Client: The target is a DNA-binding transcriptional ArsR family regulator from Actinomycetota.

Its sequence: MSNRSSVVVADRGELPGRPSEEEVRELARVFGLLADPGRLRLMAALRECDEMCVCDLAASAGQSVSAASHALRLLRAHRVVKVRRAGRTAHYSLADSHVRMLLDLAVTHIGHGDV

The starting antibody Fv, numbered sequentially along each chain: VH: QVQLQQPGAEVVKPGASVRLSCKASGYIFRNNRMNWVKQRPGQGLEWIGNIRPSDGETNHNEKFKSKATLTADTSSSTAYMQLSSLTSDDSAVYYCARGRGAGYPFNYWGQGTTLTVSS VL: DVQMTQSPASLSVSVGETVTITCRASENLNGNLAWYQQKQGKSPQLLVYAASMLAAGVPSRFSGSGSGTQYSLKINSLQSEDFGSYYCQHDSSSPVTFGSGTKLEIK

Folding the sequences together gives this model.
């Protein structure tokens, strides 16, 4: 399932090449997901931990468990987060280092880096 | 402020076992794996394994699977590593360290426990 | 297991020089590579994560680069406080492995 980019041939060495039309649409979908303060609160909580269950995430983000669960499923569908199941409990984490790096850069950009 | 507190030194006899501790504060202990790293004098760093405190699940470097037993007590926010059948090869500094997933490596380290196995 | 080849093993340099330490992996790390500094008698300290991101408080004379299987740590205008050992580390798979280390000695 992670082979969705198998037909792309425009990759570059140190920097990614210009995105294809399909990649632009996927980027737009991902950034659209990130444009929501509720989802950003969930991602901020995950940025500070290895993983969190849905109930801890809901509490941290000031959301109901139902709202947090729905938001996490959307984020997972676009590979922004991933899930590990332990019995009945779902534990979420950021999908990879690039998602974490994107969040770190964004937070630094908005002014936290002046200290 | 994240802190990982370890005893400074332990001296033990060959053949014995020892349990090293790492007390965590300043973060949600159960949500974060605790890692253990070995460093022999003048040598590099070796990853021993880690433990998920919430359920006790562990990952081990195969080299240390029979040597090291990892446990965690969430009520005291303390991780433990028991080393068994000690030999002089086990004399080293042992660090605990916290990481936060792929690409976000060990950003908090304990000060290390110096273990001396001497006859 | 991912094999990590770090070079050089040791290096003697003067203050003000530029140093490059390299780390090569046996497989693609996809940028999941960190660098640590360890001063004698101290815990390792994170310098670089995700191949190129400086950890908080790390001076800008340090920089990380690389992708795939080849990574570098560069120290511009070396300062006397930069001596110690340097280690690369991947965390892209289990087991986590470290490079063998580079001992940096100030002349």
């Amino acid at each position: 399932m992670s082979n969705r980019s198998s037909v792309v041939v425009a990759d570059r060495g140190e920097l990614p090449g210009r995105p294809s039309e399909e990649e632009v649409r996927e980027l737009a979908r991902v950034f659209g997901l990130l444009a929501d303060p509720g989802r950003l609160r969930l991602m901020a909580a995950l940025r500070e931990c290895d993983e969190m269950c849905v109930c801890d995430l809901a509490a941290s983000a000031g959301q109901s468990v139902s709202a947090a669960s729905h938001a996490l499923r959307l984020l997972r569908a676009h590979r922004v987060v991933k899930v590990r199941r332990a019995g009945r409990t779902a534990h979420y984490s950021l999908a990879d280092s690039h998602v974490r790096m994107l969040l770190d850069l964004a937070v630094t950009h908005i002014g936290h880096g002046d200290v | 402020q994240v802190q990982l507190q370890q005893p400074g030194a332990e001296v033990v006899k060959p053949g014995a076992s020892v349990r090293l501790s790492c007390k965590a504060s300043g973060y949600i202990f159960r949500n974060n794996r605790m890692n253990w790293v070995k460093q022999r004098p003048g040598q590099g760093l070796e990853w021993i394994g880690n433990i998920r405190p919430s359920d006790g699940e562990t990952n081990h470097n195969e080299k240390f699977k029979s040597k090291a037993t990892l446990t965690a007590d969430t009520s005291s926010s303390t991780a433990y590593m028991q080393l068994s059948s000690l030999t002089s090869d086990d004399s080293a500094v042992y660090y605990c360290a916290r990481g936060r997933g792929a690409g976000y490596p060990f950003n908090y380290w304990g000060q290390g426990t110096t273990l001396t196995v001497s006859s | 297991d991912v094999q990590m080849t770090q070079s050089p093993a040791s290096l003697s340099v003067s203050v003000g020089e530029t140093v490059t330490i390299t780390c090569r992996a046996s497989e693609n790390l996809n940028g999941n590579l960190a660098w640590y500094q360890q001063k004698q008698g101290k815990s390792p300290q994170l310098l670089v994560y995700a191949a190129s991101m400086l950890a908080a408080g790390v001076p800008s004379r340090f920089s990380g680069s690389g992708s795939g299987t080849q990574y570098s740590l560069k120290i511009n205008s070396l300062q006397s406080e930069d001596f110690g050992s340097y280690y690369c580390q991947h965390d892209s798979s289990s087991p986590v492995t470290f490079g063998s280390g580079t001992k940096l000695e100030i002349k």

Consultant: All structures and binding outcomes here are computed by a model rather than measured.

Client: What happens with VH R52H, VH R100Y and VL Y49N together?

Consultant: Both arginines sit near like charges: VH R52 against target R84, and VH R100 beside target R100, where it makes a backbone hydrogen bond and also touches target E48. VL Y49 hydrogen-bonds to target D104. The predicted effect is neutral, so the parent sequence stays. In a shifted pose, VH H52 meets target E51, VH Y100 rests on target R100, and VL N49 bonds to target S97. Reduced repulsion may offset the lost contacts.

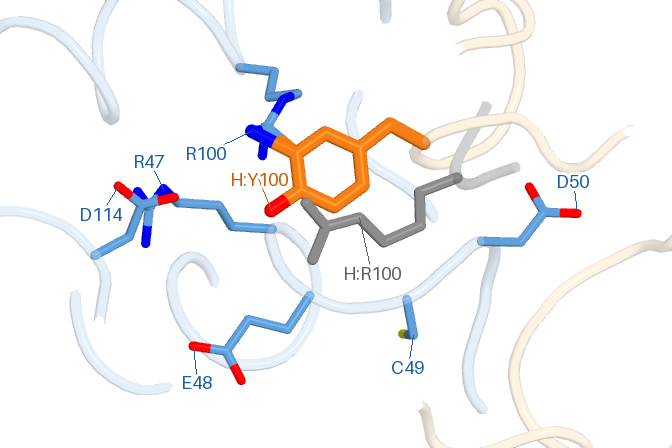
VH R100Y with the old side chain in gray, the new in orange, and target residues including R47, E48 and R100 in blue. Throughout, dashed lines are the polar contacts of just the one model drawn; the discussion ignores those that don't recur across predictions.

Client: How about VH N31R with VL N30D?

Consultant: VH N31, in CDR-H1, lies against target C49 and M52 and pairs backbones with E51. VL N30, in CDR-L1, grazes target H98. The calculation strongly disfavors this mutant, and it is dropped. No reliable binding pose emerges. Arginine may be too long for that spot, but either edit could be responsible.

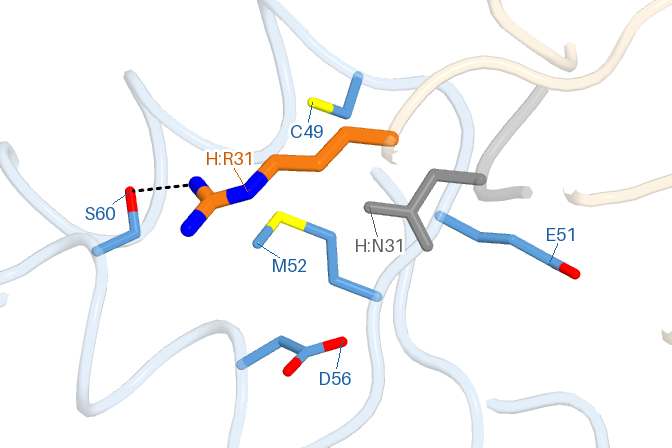
VH N31R with target C49, E51, M52, D56 and S60.

Client: And VH R30T?

Consultant: This CDR-H1 arginine forms a salt bridge with target D56. The predicted effect is positive, and the edit enters the parent sequence. Threonine makes no lasting contact with the target, so the contacts do not explain the gain.

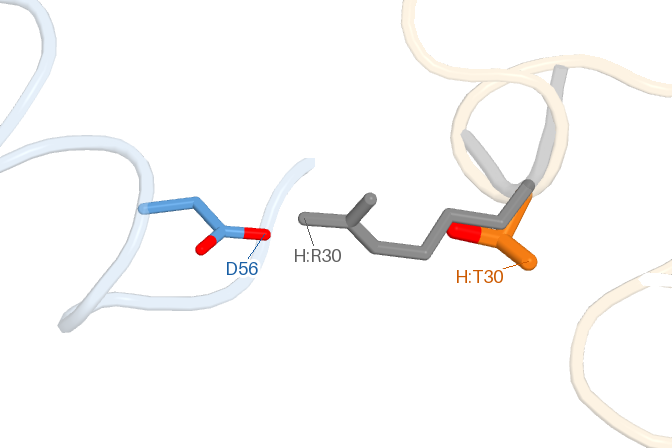
VH R30T with target D56.

Client: What does VH R98Y do?

Consultant: VH R98, at the base of CDR-H3, hydrogen-bonds to the backbone of target E48. The edit is expected to reduce affinity and is not kept. Tyrosine finds no stable partner, the pose moves, and VH N31 loses its backbone bond to target E51. The arginine probably helps hold the binder in register.

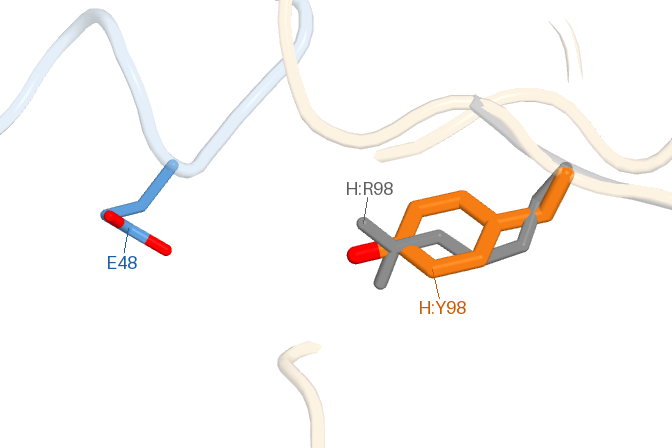
VH R98Y with target E48, the old binder superimposed on the new pose.

Client: What about VL M53Y?

Consultant: This CDR-L2 methionine rests on D104 and L105 in a target helix. By the model, the mutant is far less likely to bind, so methionine stays. The binder cannot be placed with confidence. A rigid ring may not fit where a flexible side chain can settle against the helix.

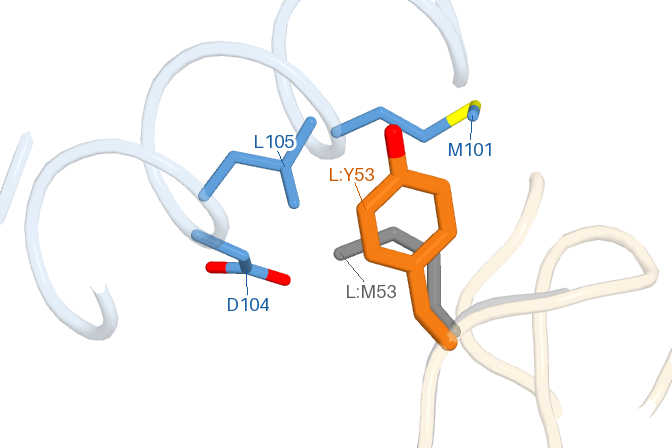
VL M53Y superimposed on the earlier pose, with target M101, D104 and L105.

Client: How does VH N31H fare?

Consultant: In the current parent sequence, the asparagine touches target C49 and M52 and makes backbone-to-backbone hydrogen bonds with D50 and E51. The calculation favors the edit, which is carried forward. Histidine preserves those contacts and reaches target D56, packing against it and hydrogen-bonding to it. VH A102 also gains contact with target D96. The likely benefit is an added polar partner with the backbone pairing intact.

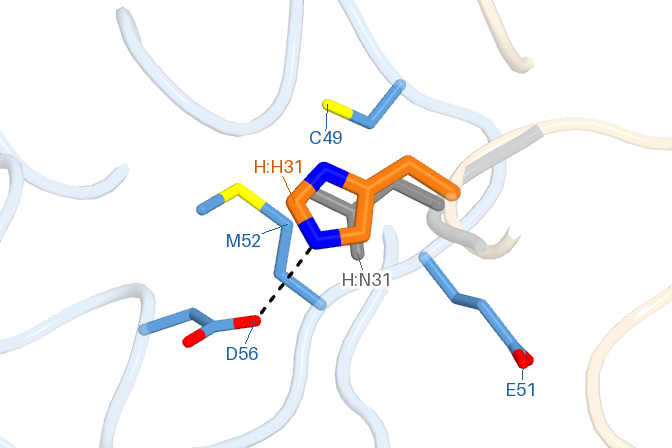
VH N31H with target C49, E51, M52 and D56.

Client: And next door, VH N32F?

Consultant: VH N32 only brushes target E48, C49 and D50. The predicted effect is strongly negative, and the parent sequence is unchanged. Phenylalanine presses against target E48 and C49, and VL N30 gains a backbone bond with target H98. However, VH H31 loses its backbone bond to target E51, and VH A102 leaves target D96. The extra bulk seems to disturb the neighboring backbone pairing.

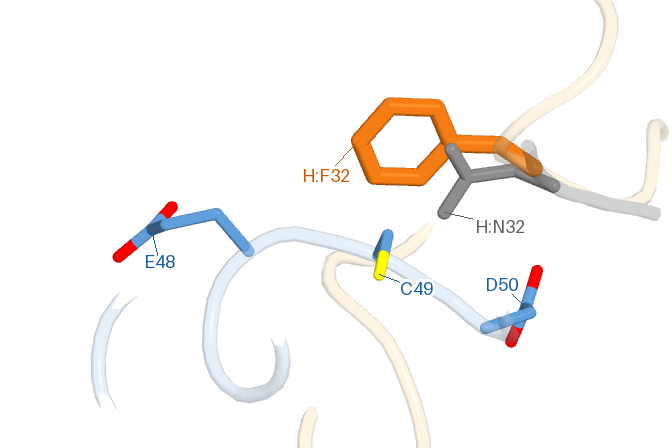
VH N32F with target E48, C49 and D50.

Client: What if VH S54T, VH Y104G and VL N30Y are combined?

Consultant: VH S54, in CDR-H2, skims target E51 and R84. VH Y104, in CDR-H3, leans on target R100, and VL N30 lightly touches target H98. The combination is expected to enhance affinity and becomes the parent sequence. VH T54 hydrogen-bonds to target E51 and R84, VH G104 has no persistent contact, and VL Y30 lies against target H98 with a backbone hydrogen bond. VH R33 gains a salt bridge to target D50, while VH R100 loses one to target E48. The new bonds plausibly help, but no single edit can take the credit.

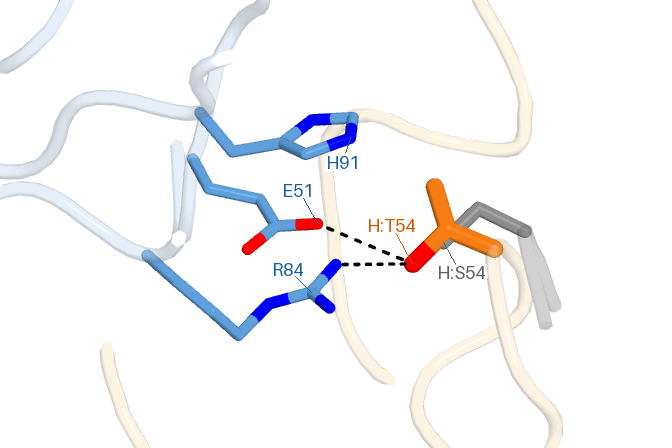
VH S54T with target E51, R84 and H91.

Client: What comes of VH H31S with VH G101N?

Consultant: VH H31 contacts target C49, M52 and D56 alongside its backbone pairing. VH G101, in CDR-H3, just reaches target C49, D50 and R100. This mutant is heavily disfavored by the calculation and is set aside. Serine retains the pairing and target C49 but gives up M52 and D56. VH N101 bonds to target R100, while VL Y30 loses its bond to target H98 and VL A50 comes off target M101. Losing histidine's reach probably hurts, though replacing the flexible glycine may too.

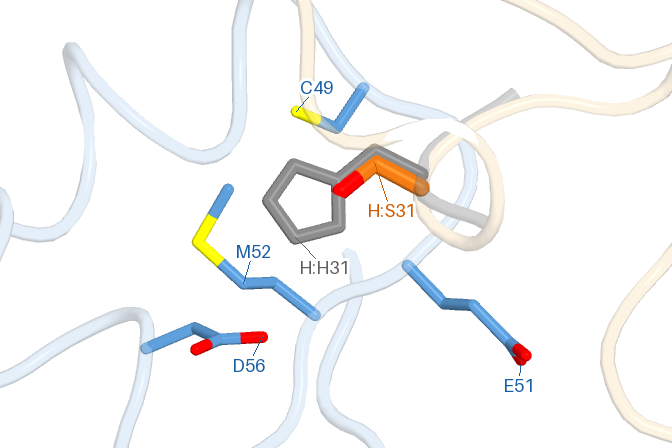
VH H31S with target C49, E51, M52 and D56.

Client: And VL P95S?

Consultant: This CDR-L3 proline has no regular contact with the target. Predicted binding is about the same, so the parent sequence keeps proline. Serine also stays clear of the target. Elsewhere, VH R33 trades its salt bridge with target D50 for a backbone bond, and CDR-H3 gains backbone bonds, apparently with no net benefit.

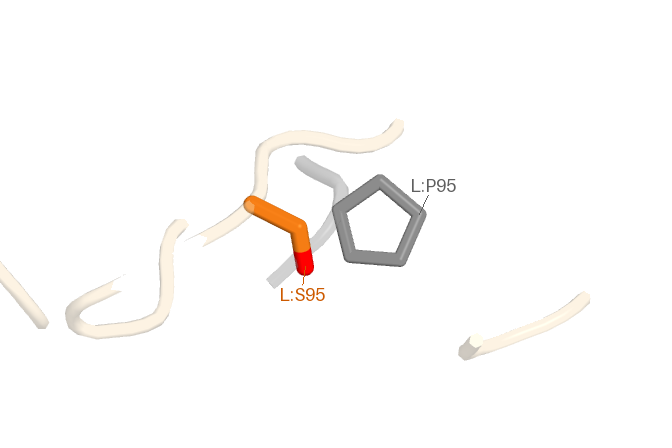
VL P95S, with no target residue near enough to draw.

Client: How about VH T54V?

Consultant: The threonine hydrogen-bonds to target E51 and R84. The model makes this mutant less likely to bind, and threonine is retained. Valine scarcely touches either residue. It has nearly the same shape but no hydroxyl, which suggests that the hydrogen bonds matter here.

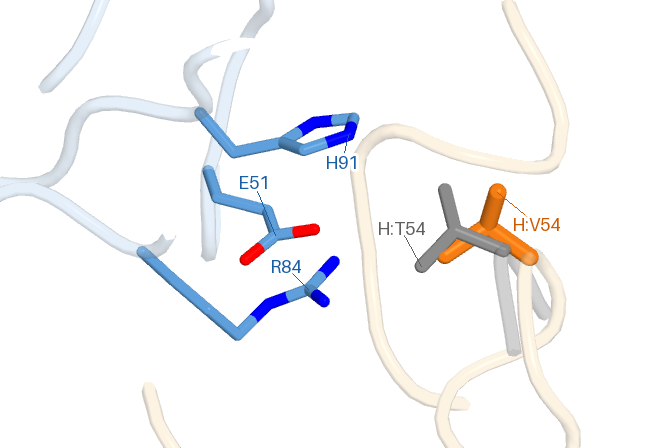
VH T54V with target E51, R84 and H91.

Client: What is predicted for VH R100N?

Consultant: This CDR-H3 arginine sits near the positive charges of target R47 and R100, lies against target E48 and R100, and forms a salt bridge with target D104. The edit is expected to reduce affinity sharply and is rejected. Asparagine still touches target E48 and makes a backbone bond with target R100, but the D104 bridge disappears, as does the one from VH R33 to target D50. Those attractions appear to outweigh the repulsion in this parent sequence. The earlier neutral mutant containing VH R100Y had other edits and no D104 bridge to lose.

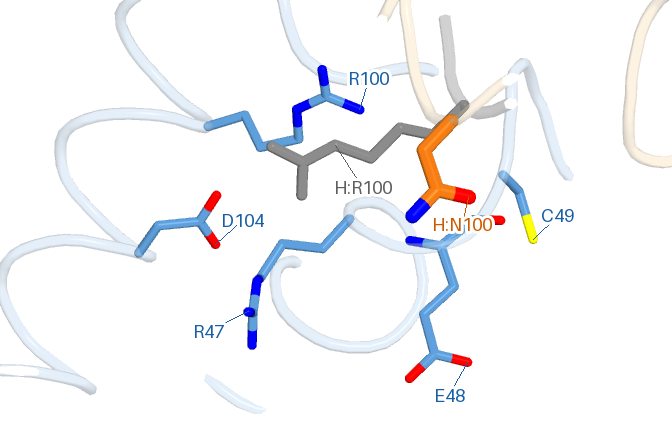
VH R100N with target R47, E48, C49, R100 and D104.

Client: And VH H31G together with VH T54H?

Consultant: VH H31 engages the target's C49 to M52 loop and D56, while VH T54 links target E51 and R84. The predicted effect is large and negative, so neither edit is adopted. There is no dependable pose to inspect. Glycine presumably sacrifices packing, and histidine may crowd the threonine's site, but their effects cannot be separated.

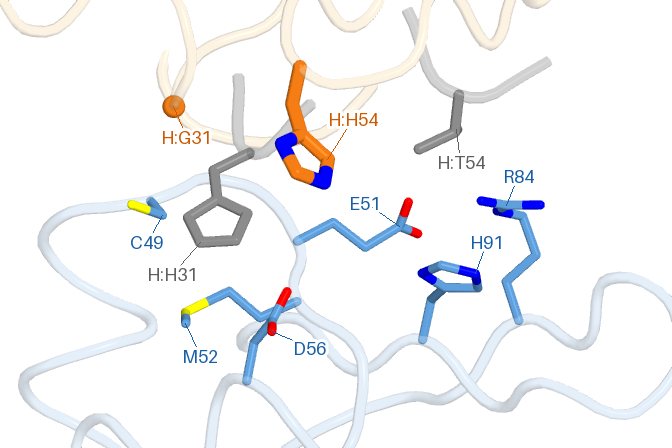
VH H31G and VH T54H with target residues including E51, M52, D56 and R84.

Client: What about VL Y30T with VL Y49M?

Consultant: VL Y30 has packing and a backbone bond with target H98, and the framework residue VL Y49 rests on target D104. The calculation favors the pair, and both join the parent sequence. VL T30 keeps the backbone bond and adds a hydrogen bond to target H98, while VL M49 makes no sustained contact. The gain could come from that new bond, from less bulk beside target D104, or from both.

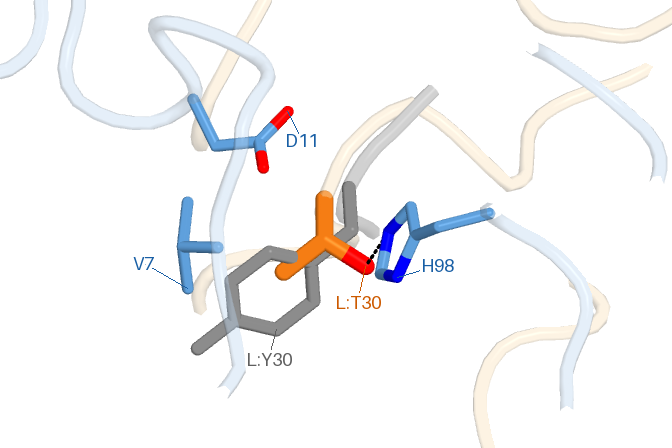
VL Y30T with target V7, D11 and H98.

Client: Which design is best overall?

Consultant: The one carrying VH R30T, N31H, S54T and Y104G with VL N30T and Y49M. By the model, it is far more likely to bind than the starting design, and its interface is predicted with confidence.

Its sequence: VH: QVQLQQPGAEVVKPGASVRLSCKASGYIFTHNRMNWVKQRPGQGLEWIGNIRPTDGETNHNEKFKSKATLTADTSSSTAYMQLSSLTSDDSAVYYCARGRGAGGPFNYWGQGTTLTVSS VL: DVQMTQSPASLSVSVGETVTITCRASENLTGNLAWYQQKQGKSPQLLVMAASMLAAGVPSRFSGSGSGTQYSLKINSLQSEDFGSYYCQHDSSSPVTFGSGTKLEIK

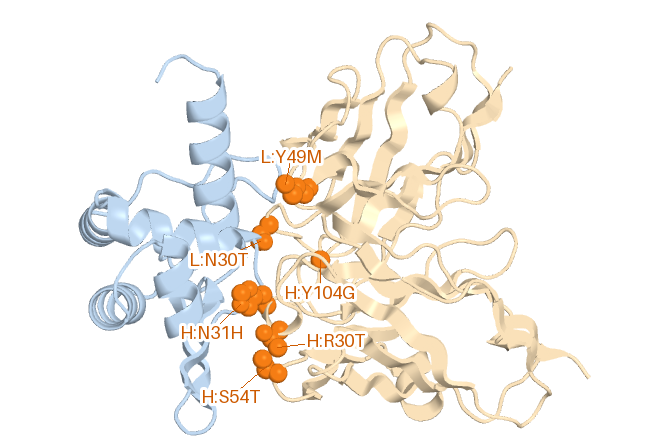
The whole final complex, with the target in pale blue, the binder in pale orange and side chains that differ from the start as orange spheres.

Client: So what does this target want from a binder?

Consultant: The predictions favor a polar grip on its acidic loop and the residues around it. Histidine at VH 31 pairs backbones with target D50 and E51, covers C49 and M52, and bonds to D56. A small hydroxyl side chain, threonine at VH 54, links target E51 and R84. Salt bridges run from VH R33 to target D50, VH D55 to target R84, and VH R100 to target D104, though only the last of these binder positions is edited here. Arginine is also preferred to tyrosine at VH 98.

Along the target helix, the favored design places small polar residues, VL T30 and N32, at target H98 and S97, and nonpolar VL A50 and M53 against target M101 and D104.

The predictions argue against aromatic bulk at VH 32 or VL 53, removing the hydroxyl at VH 54, and giving up the VH R100 salt bridge merely because like charges are nearby. Arginine, serine and glycine at VH 31 also look unfavorable, although each appears only alongside another edit.